# Editing a minibinder against a GtfA meander domain protein

The target is the GtfA extended beta-sheet meander domain-containing protein from Lactococcus lactis subsp. cremoris.

Target sequence: MAQNIGFEDDEIIWLYQSFTDVRISPTTFSVKDLEKEITFTIKEKKASTNSVTYISEENGIRLMAYLDKVATDKVYKTELLVNGKLIQRDYYTYVKTFSEYFKPVDNSARLFQRRFFNDNGSVAYEELLNTRIAS

Starting binder: NEIILDYIFIPYDLNGKTPKEPVIINVSGKSKEEKAKKLRRMIKEVKKGDLNDPEIKDRLDGLKNALALVLQ

The predicted pose of the binder on its target:
Amino acid sequence: MAQNIGFEDDEIIWLYQSFTDVRISPTTFSVKDLEKEITFTIKEKKASTNSVTYISEENGIRLMAYLDKVATDKVYKTELLVNGKLIQRDYYTYVKTFSEYFKPVDNSARLFQRRFFNDNGSVAYEELLNTRIAS
Amino acid sequence: NEIILDYIFIPYDLNGKTPKEPVIINVSGKSKEEKAKKLRRMIKEVKKGDLNDPEIKDRLDGLKNALALVLQ
């Protein structure tokens, strides 16, 4: 018999708190903070209502930053694309909390790794994952 | 068809910033509910061990993370 999904949401929150020293906190990581971390030469910066996109001078790199709906200078998520393919997603509160890494698979991206960070940026734990069909 | 999740949980030593022994978890099911049920059963079995043993604690943590992943 299926378990009640509601209990599992509480378990998810508990696990993140258990494995890192990062406090649960509102998003305060800013667009200015993000721009200090960009390592590619920016050809173009495109702003929209709830996002900012940075497009590289070369190498097909595009960084999309997703902005908080209330504090519109604050970034809660970024997505890094190379040649139109999602390869990395980062999540933020006051620091980067975890990253997701993707492999290109045909016309989509497959999640294969996550890293969860301590407050000082060191890795607290990581996950490697693969989903396949049993014969 | 059954869908297999191959999951490896790699905790790090906070002081050394060095990966610890990986916890390897494989679970299959026709639905996320079936996989969750199997993971909860595995958690119940691990809890019978010595929870002060770091290897048991790490395995329990890995299973809880896998369960959280399946239920997303």
């Amino acid at each position: 018999m299926a378990q009640n999904i509601g209990f599992e949401d509480d378990e998810i929150i508990w696990l993140y708190q258990s494995f890192t020293d990062v406090r649960i906190s509102p998003t305060t990581f800013s667009v200015k903070d993000l721009e200090k971390e960009i390592t590619f030469t920016i050809k173009e910066k495109k702003a929209s209502t709830n996002s900012v996109t940075y497009i590289s001078e070369e190498n097909g790199i595009r960084l999309m930053a997703y902005l908080d709906k209330v504090a519109t200078d604050k970034v809660y998520k970024t997505e890094l694309l190379v040649n139109g393919k999602l390869i990395q997603r980062d999540y933020y509160t006051y620091v980067k909390t975890f990253s997701e890494y993707f492999k290109p698979v045909d016309n989509s991206a497959r999640l294969f790794q996550r890293r969860f960070f301590n407050d000082n940026g060191s890795v607290a734990y990581e996950e490697l994952l693969n989903t396949r069909i049993a014969s | 068809n059954e869908i297999i999740l191959d999951y490896i949980f790699i905790p790090y030593d906070l002081n050394g910033k060095t990966p610890k022994e990986p916890v390897i978890i494989n679970v299959s099911g026709k639905s996320k509910e079936e996989k969750a049920k199997k993971l909860r059963r595995m958690i119940k079995e691990v809890k019978k061990g010595d929870l002060n043993d770091p290897e048991i604690k790490d395995r329990l943590d890995g299973l809880k993370n896998a369960l959280a992943l399946v239920l997303q």

All structures and binding outcomes here are computed predictions, not measurements.

## D58F/D61K

Problem: In the binder's second helix, D58 has no steady target contact and D61 rests against target F19. What does D58F/D61K do?

Solution: Predicted affinity falls sharply. F58 meets target L15 and F19, and K61 forms a salt bridge with target D9, but the binder shifts, perhaps upsetting its overall fit.

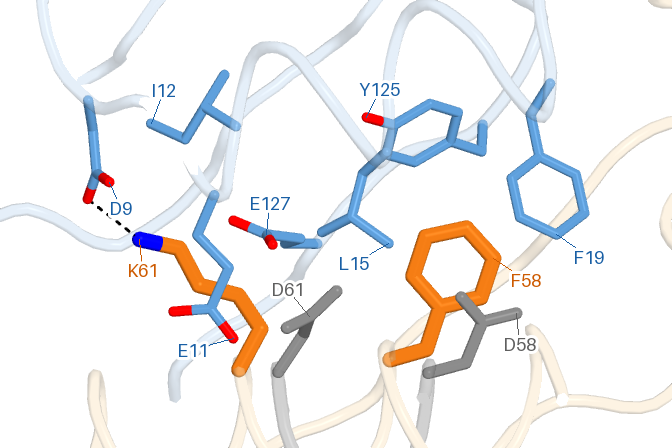
D58F/D61K near target D9, E11, L15 and F19, with old side chains gray, new ones orange and target residues blue. Here and below, any dashes link polar atoms that lie close in one sampled model; the text counts only contacts that most of the models share.

## Y12E

Problem: Binder loop residue Y12 contacts target V123, A124 and E126, hydrogen bonding to A124's backbone and to E126. Can glutamate substitute?

Solution: The modelled interface deteriorates severely, leaving no reliable placement. Glutamate lacks the ring and may repel target E126.

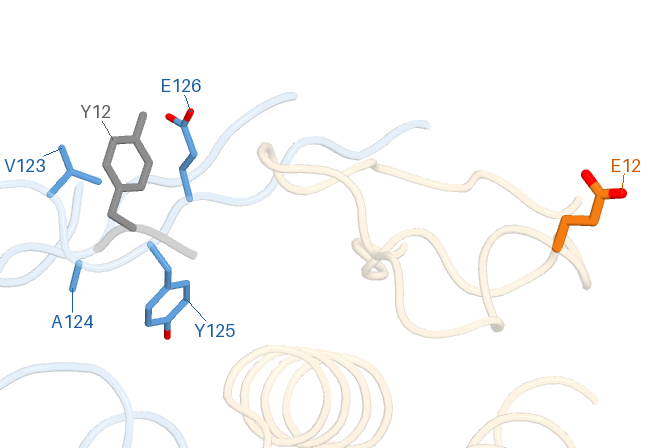
Y12E overlaid on the parent's pose, beside target V123 to E126.

## E2A/F9R/Y12W/L14N

Problem: Binder E2 pairs with target A134's backbone, F9 lies against target F19 and Y125, Y12 contacts target V123, A124 and E126, and L14 grazes target N118. What if all four change?

Solution: The combination is computed to be highly unfavorable, and its position is uncertain. Altering two aromatic contacts is a plausible cause, though no edit is isolated.

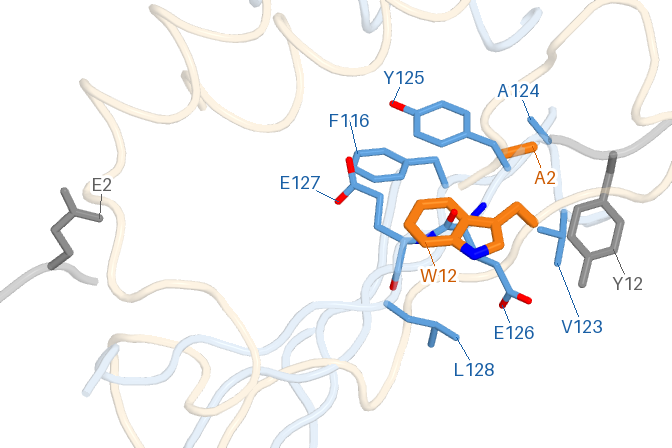
Y12W and E2A overlaid on the parent's pose, with target F116 and V123 to L128.

## N1W/L67H

Problem: Binder N1 brushes target I133, while helical L67 has no lasting target contact. How do tryptophan and histidine fare?

Solution: The modelled interaction gets much weaker, with no dependable pose. The old contacts do not explain why.

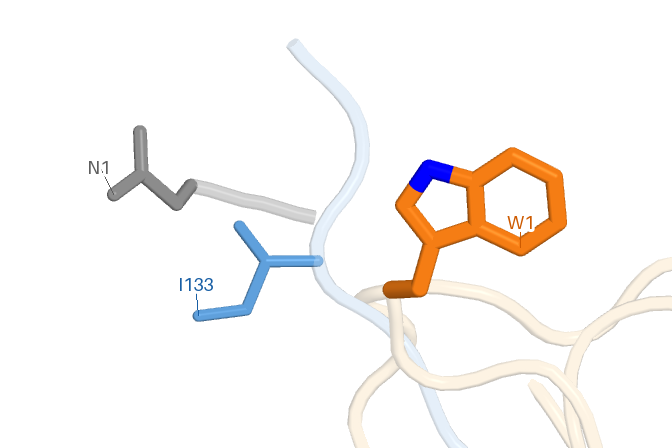
N1W overlaid on the parent's pose, near target I133.

## I3Q

Problem: I3, in the binder's first strand, lightly touches target T131, R132 and I133. Does glutamine suit this site?

Solution: I3Q is predicted to diminish binding greatly, and docking becomes uncertain. A branched, nonpolar side chain may help maintain the strand.

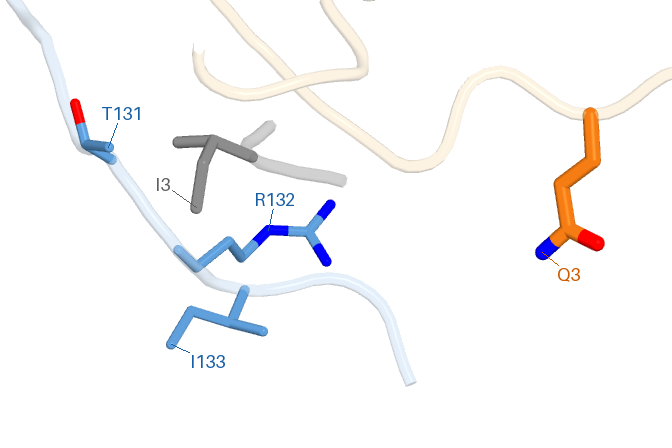
I3Q overlaid on the parent's pose, beside target T131 to I133.

## D61F

Problem: Binder D61 puts a negative charge against target F19. What happens with phenylalanine there?

Solution: Predicted affinity rises, and this candidate becomes the parent sequence. F61 sits against target S18 and Y125, where a ring probably covers nonpolar surface better than aspartate can.

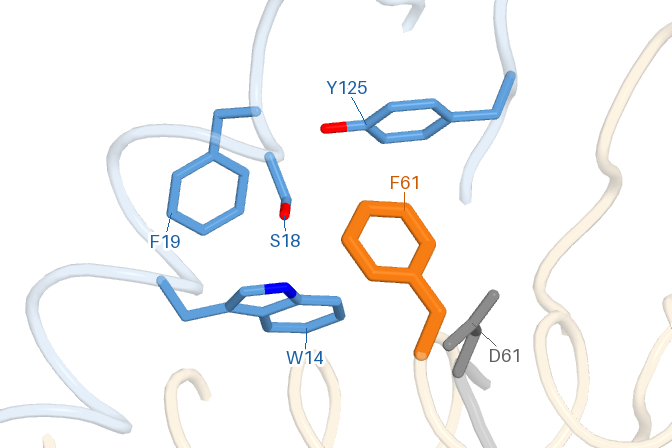
D61F with target W14, S18, F19 and Y125.

## I3V

Problem: Binder I3 skims target T131 to I133. What does the smaller valine do?

Solution: Predicted affinity holds about level, so the parent stays. V3 makes the same light contacts and, unlike glutamine, preserves the branched, nonpolar character.

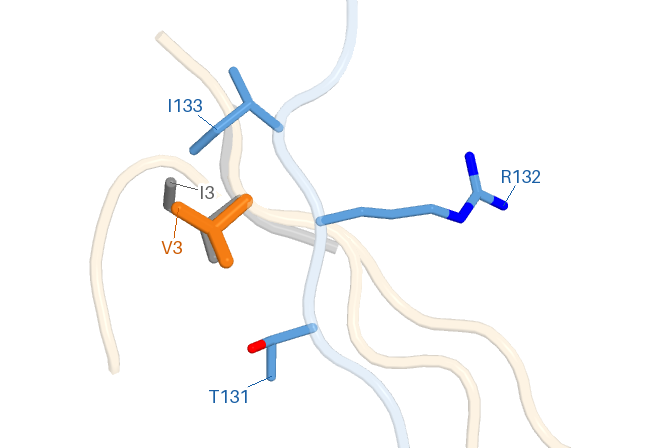
I3V beside target T131 to I133.

## I4V/I10L/Y12M/F61L

Problem: Binder I4 contacts target R132 and A134, I10 contacts target E126 and L128, Y12 lies along target V123, A124 and E126, and F61 meets target S18 and Y125. How do these four hydrophobic replacements fare?

Solution: The modelled interface deteriorates drastically, and no trustworthy pose emerges. Losing two rings may matter most, but the effects cannot be separated.

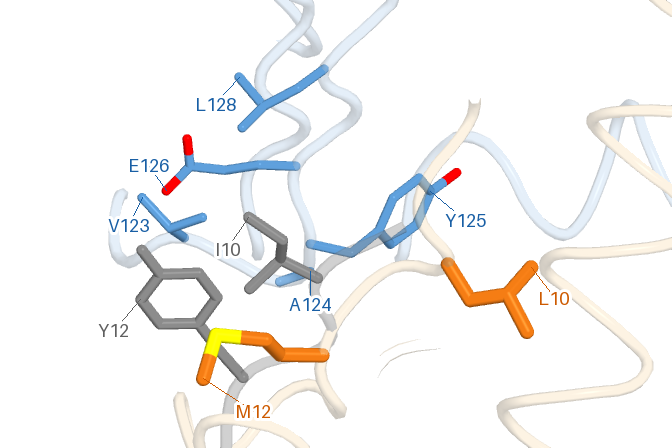
Y12M and I10L overlaid on the parent's pose, with target V123 to E126 and L128.

## Y12I

Problem: Binder Y12 both covers target V123 and hydrogen bonds to target E126. Can isoleucine take its place?

Solution: The edit is computed to be strongly unfavorable, leaving the binder's placement unresolved. Hydrophobicity alone seems insufficient here.

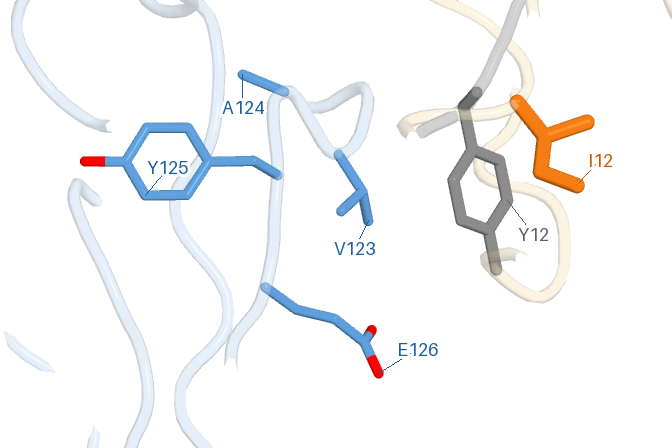
Y12I with target V123 to E126.

## F61K/N65V

Problem: Binder F61 rests on target S18 and Y125, and N65 grazes target L15, F19, Y125 and E127. What follows from F61K/N65V?

Solution: Predicted affinity falls steeply. Both new residues touch target F19, and V65 also meets target E127, but this probably cannot replace the ring's packing.

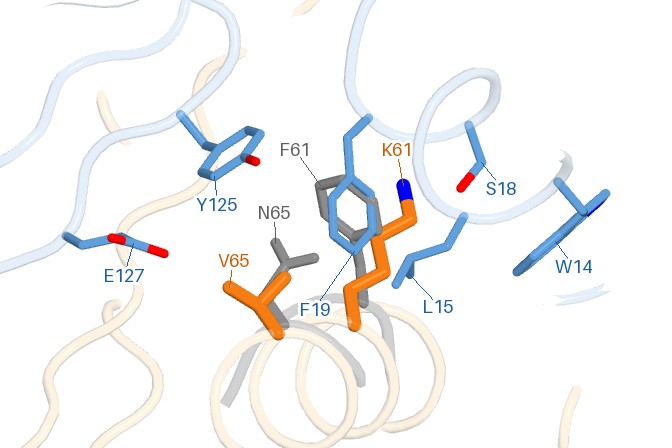
F61K/N65V among target L15, S18, F19, Y125 and E127.

## F61I

Problem: Binder F61 reaches target S18 and Y125. Does isoleucine serve the same purpose?

Solution: The modelled interaction gets weaker. Binder N65 gains a hydrogen bond to target E127, but I61 makes no stable target contact, suggesting that the ring's reach matters.

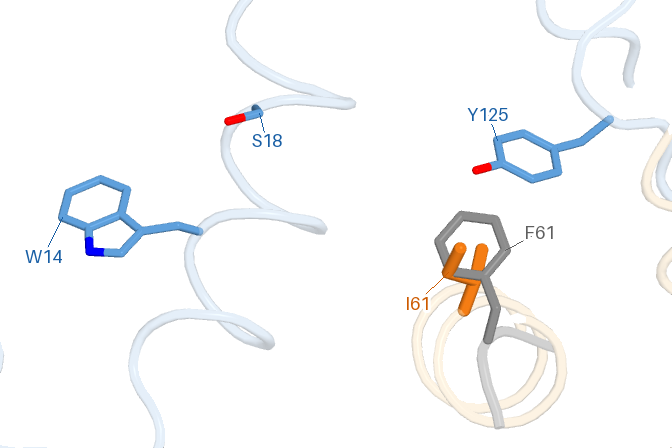
F61I near target W14, S18 and Y125.

## Y12R

Problem: Binder Y12 hydrogen bonds to the acidic target E126. What does a positively charged arginine do there?

Solution: Y12R is predicted to diminish binding severely, with no credible docked arrangement. As with glutamate and isoleucine, the likely deficit is tyrosine's combination of ring and hydroxyl.

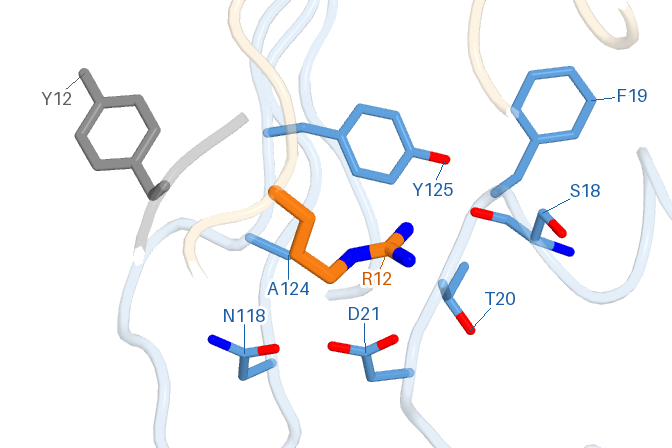
Y12R overlaid on the parent's pose, with target S18 to D21, N118, A124 and Y125.

## D6H/A68M

Problem: Binder D6 pairs with target N130's backbone and forms a salt bridge with target R132, while A68 brushes target L15. What is the effect of D6H/A68M?

Solution: Predicted affinity falls. H6 keeps the backbone bond but loses the salt bridge, and M68 reaches target F7, I12 and L15. Either the lost charge or the added bulk could be responsible.

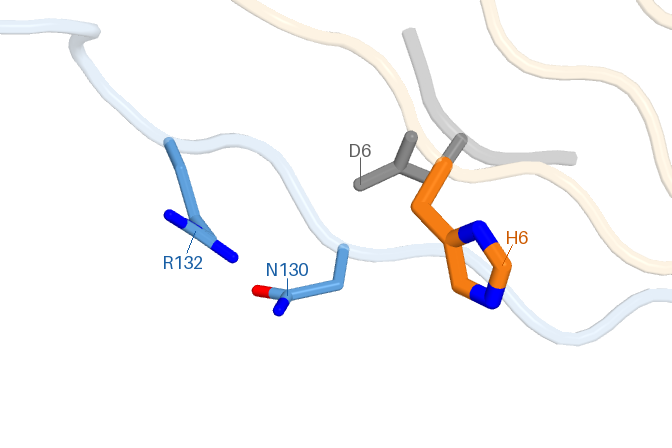
D6H with target N130 and R132.

## I4V

Problem: Binder I4 pairs with target R132's backbone and lies against that residue and target A134. Does shortening it matter?

Solution: The modelled interaction is essentially unchanged, and the parent is retained. V4 keeps both R132 contacts, so the lost packing against A134 appears dispensable.

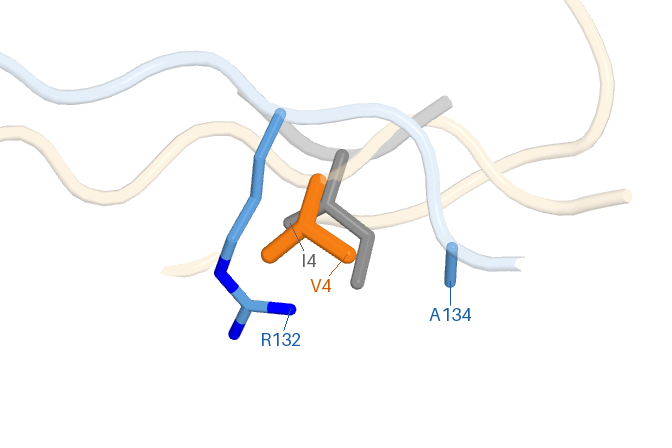
I4V with target R132 and A134.

## I8A/K35V/R41K/G62A

Problem: Binder I8 pairs with target L128's backbone, while helical K35, R41 and G62 have no regular target contact. How does this set fare?

Solution: The modelled interface improves, and all four edits enter the parent sequence. A8 keeps the backbone bond, binder P11 gains contact with target F19, and binder K57 meets target W14 and L15. The benefit may be indirect, perhaps a steadier helix with alanine replacing glycine, but no edit is isolated.

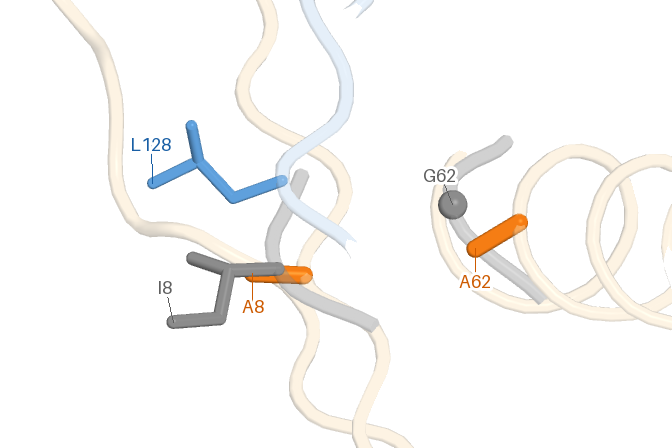
I8A and G62A, with target L128.

## A8K/M42A

Problem: Binder A8 bonds to target L128 through its backbone, and M42 in the first helix has no steady target contact. What does A8K/M42A bring?

Solution: The pair is computed to be very unfavorable. K8 adds packing against target L128, but binder K57 loses target W14, L15 and S18. Removing methionine might loosen the binder's fold, though lysine could also be responsible.

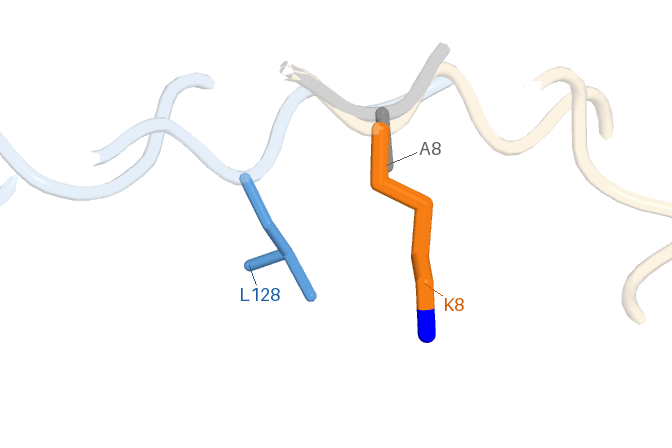
A8K beside target L128.

## E55K/A66L

Problem: Neither E55 nor A66, in the binder's second helix, consistently touches the target. What do lysine and leucine change?

Solution: The pair is predicted to boost binding and joins the parent sequence. K55 makes no steady contact and L66 only grazes target L129. However, binder I3, L5 and F61 gain packing against target I133, T131 and I12, respectively. The binder may settle more snugly, despite losing K57's hydrogen bond to target S18.

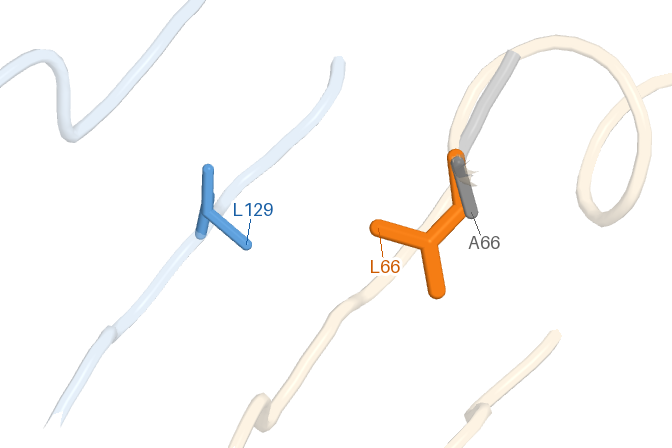
A66L near target L129.

## E2S/I3L/M42Q/F61D

Problem: Binder E2 pairs with target A134, I3 rests on target I133, and M42 has no regular target contact. F61 now touches target F7, I12, L15, Y16, F19 and Y125. What happens when all four change?

Solution: The modelled interaction gets far weaker, so the parent stands. S2 keeps its backbone bond, but L3 loses I133, D61 holds no target contact, and binder F9 and P11 lose target F19. Removing the ring probably contributes, consistent with the earlier D61F result.

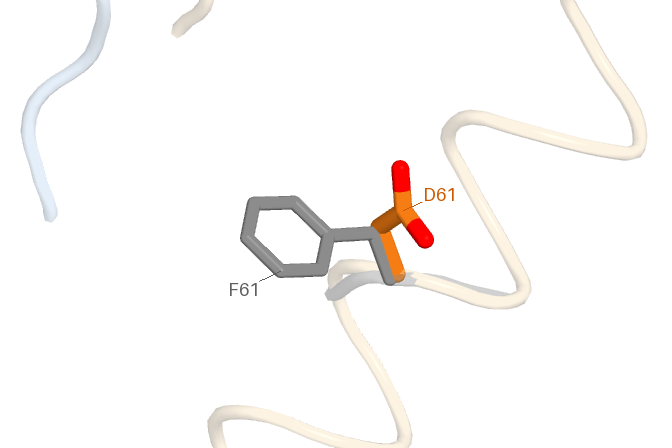
F61D, with the parent binder overlaid on the candidate's pose.

## The resulting design

The best design overall carries I8A/K35V/R41K/E55K/D61F/G62A/A66L. Its modelled interface is confidently placed and greatly improved over the start.

Final binder: NEIILDYAFIPYDLNGKTPKEPVIINVSGKSKEEVAKKLRKMIKEVKKGDLNDPKIKDRLFALKNLLALVLQ

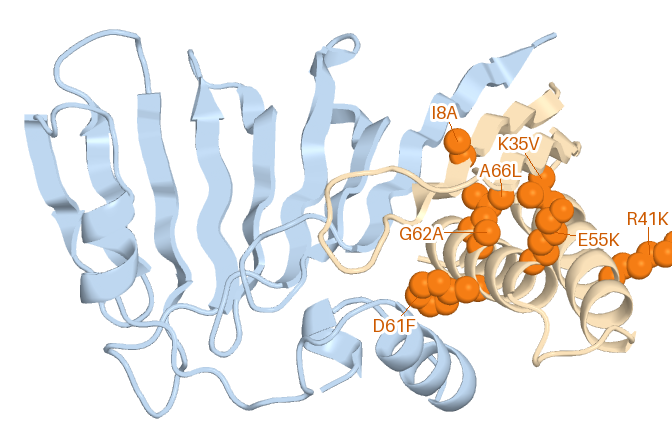
The final complex, with the target pale blue, the binder pale orange and changed side chains as orange spheres.

## What this target wants from a binder

The predictions favor a binder strand whose positions 2, 4, 6, 8 and 10, followed by loop position 12, form backbone hydrogen bonds along target A134 to A124. Branched nonpolar residues suit positions 3 and 4, where valine is tolerated. Alanine is accommodated at 8, and aspartate is the safer choice at 6, although its salt bridge is absent from the final model.

Two aromatic binder residues stand out: tyrosine at 12, against target V123, A124 and E126, and phenylalanine at 61, in the hydrophobic patch around target L15, F19 and Y125. Binder F9 and P11 also cover target F19, while binder K47 and K64 pair with target E11, and K64 with target D9 too.

The predictions argue against replacing Y12, putting glutamine at 3, or trading F61 for isoleucine or a charged residue. Extra contacts alone do not ensure higher predicted affinity, so each edit is best judged by how the whole interface responds.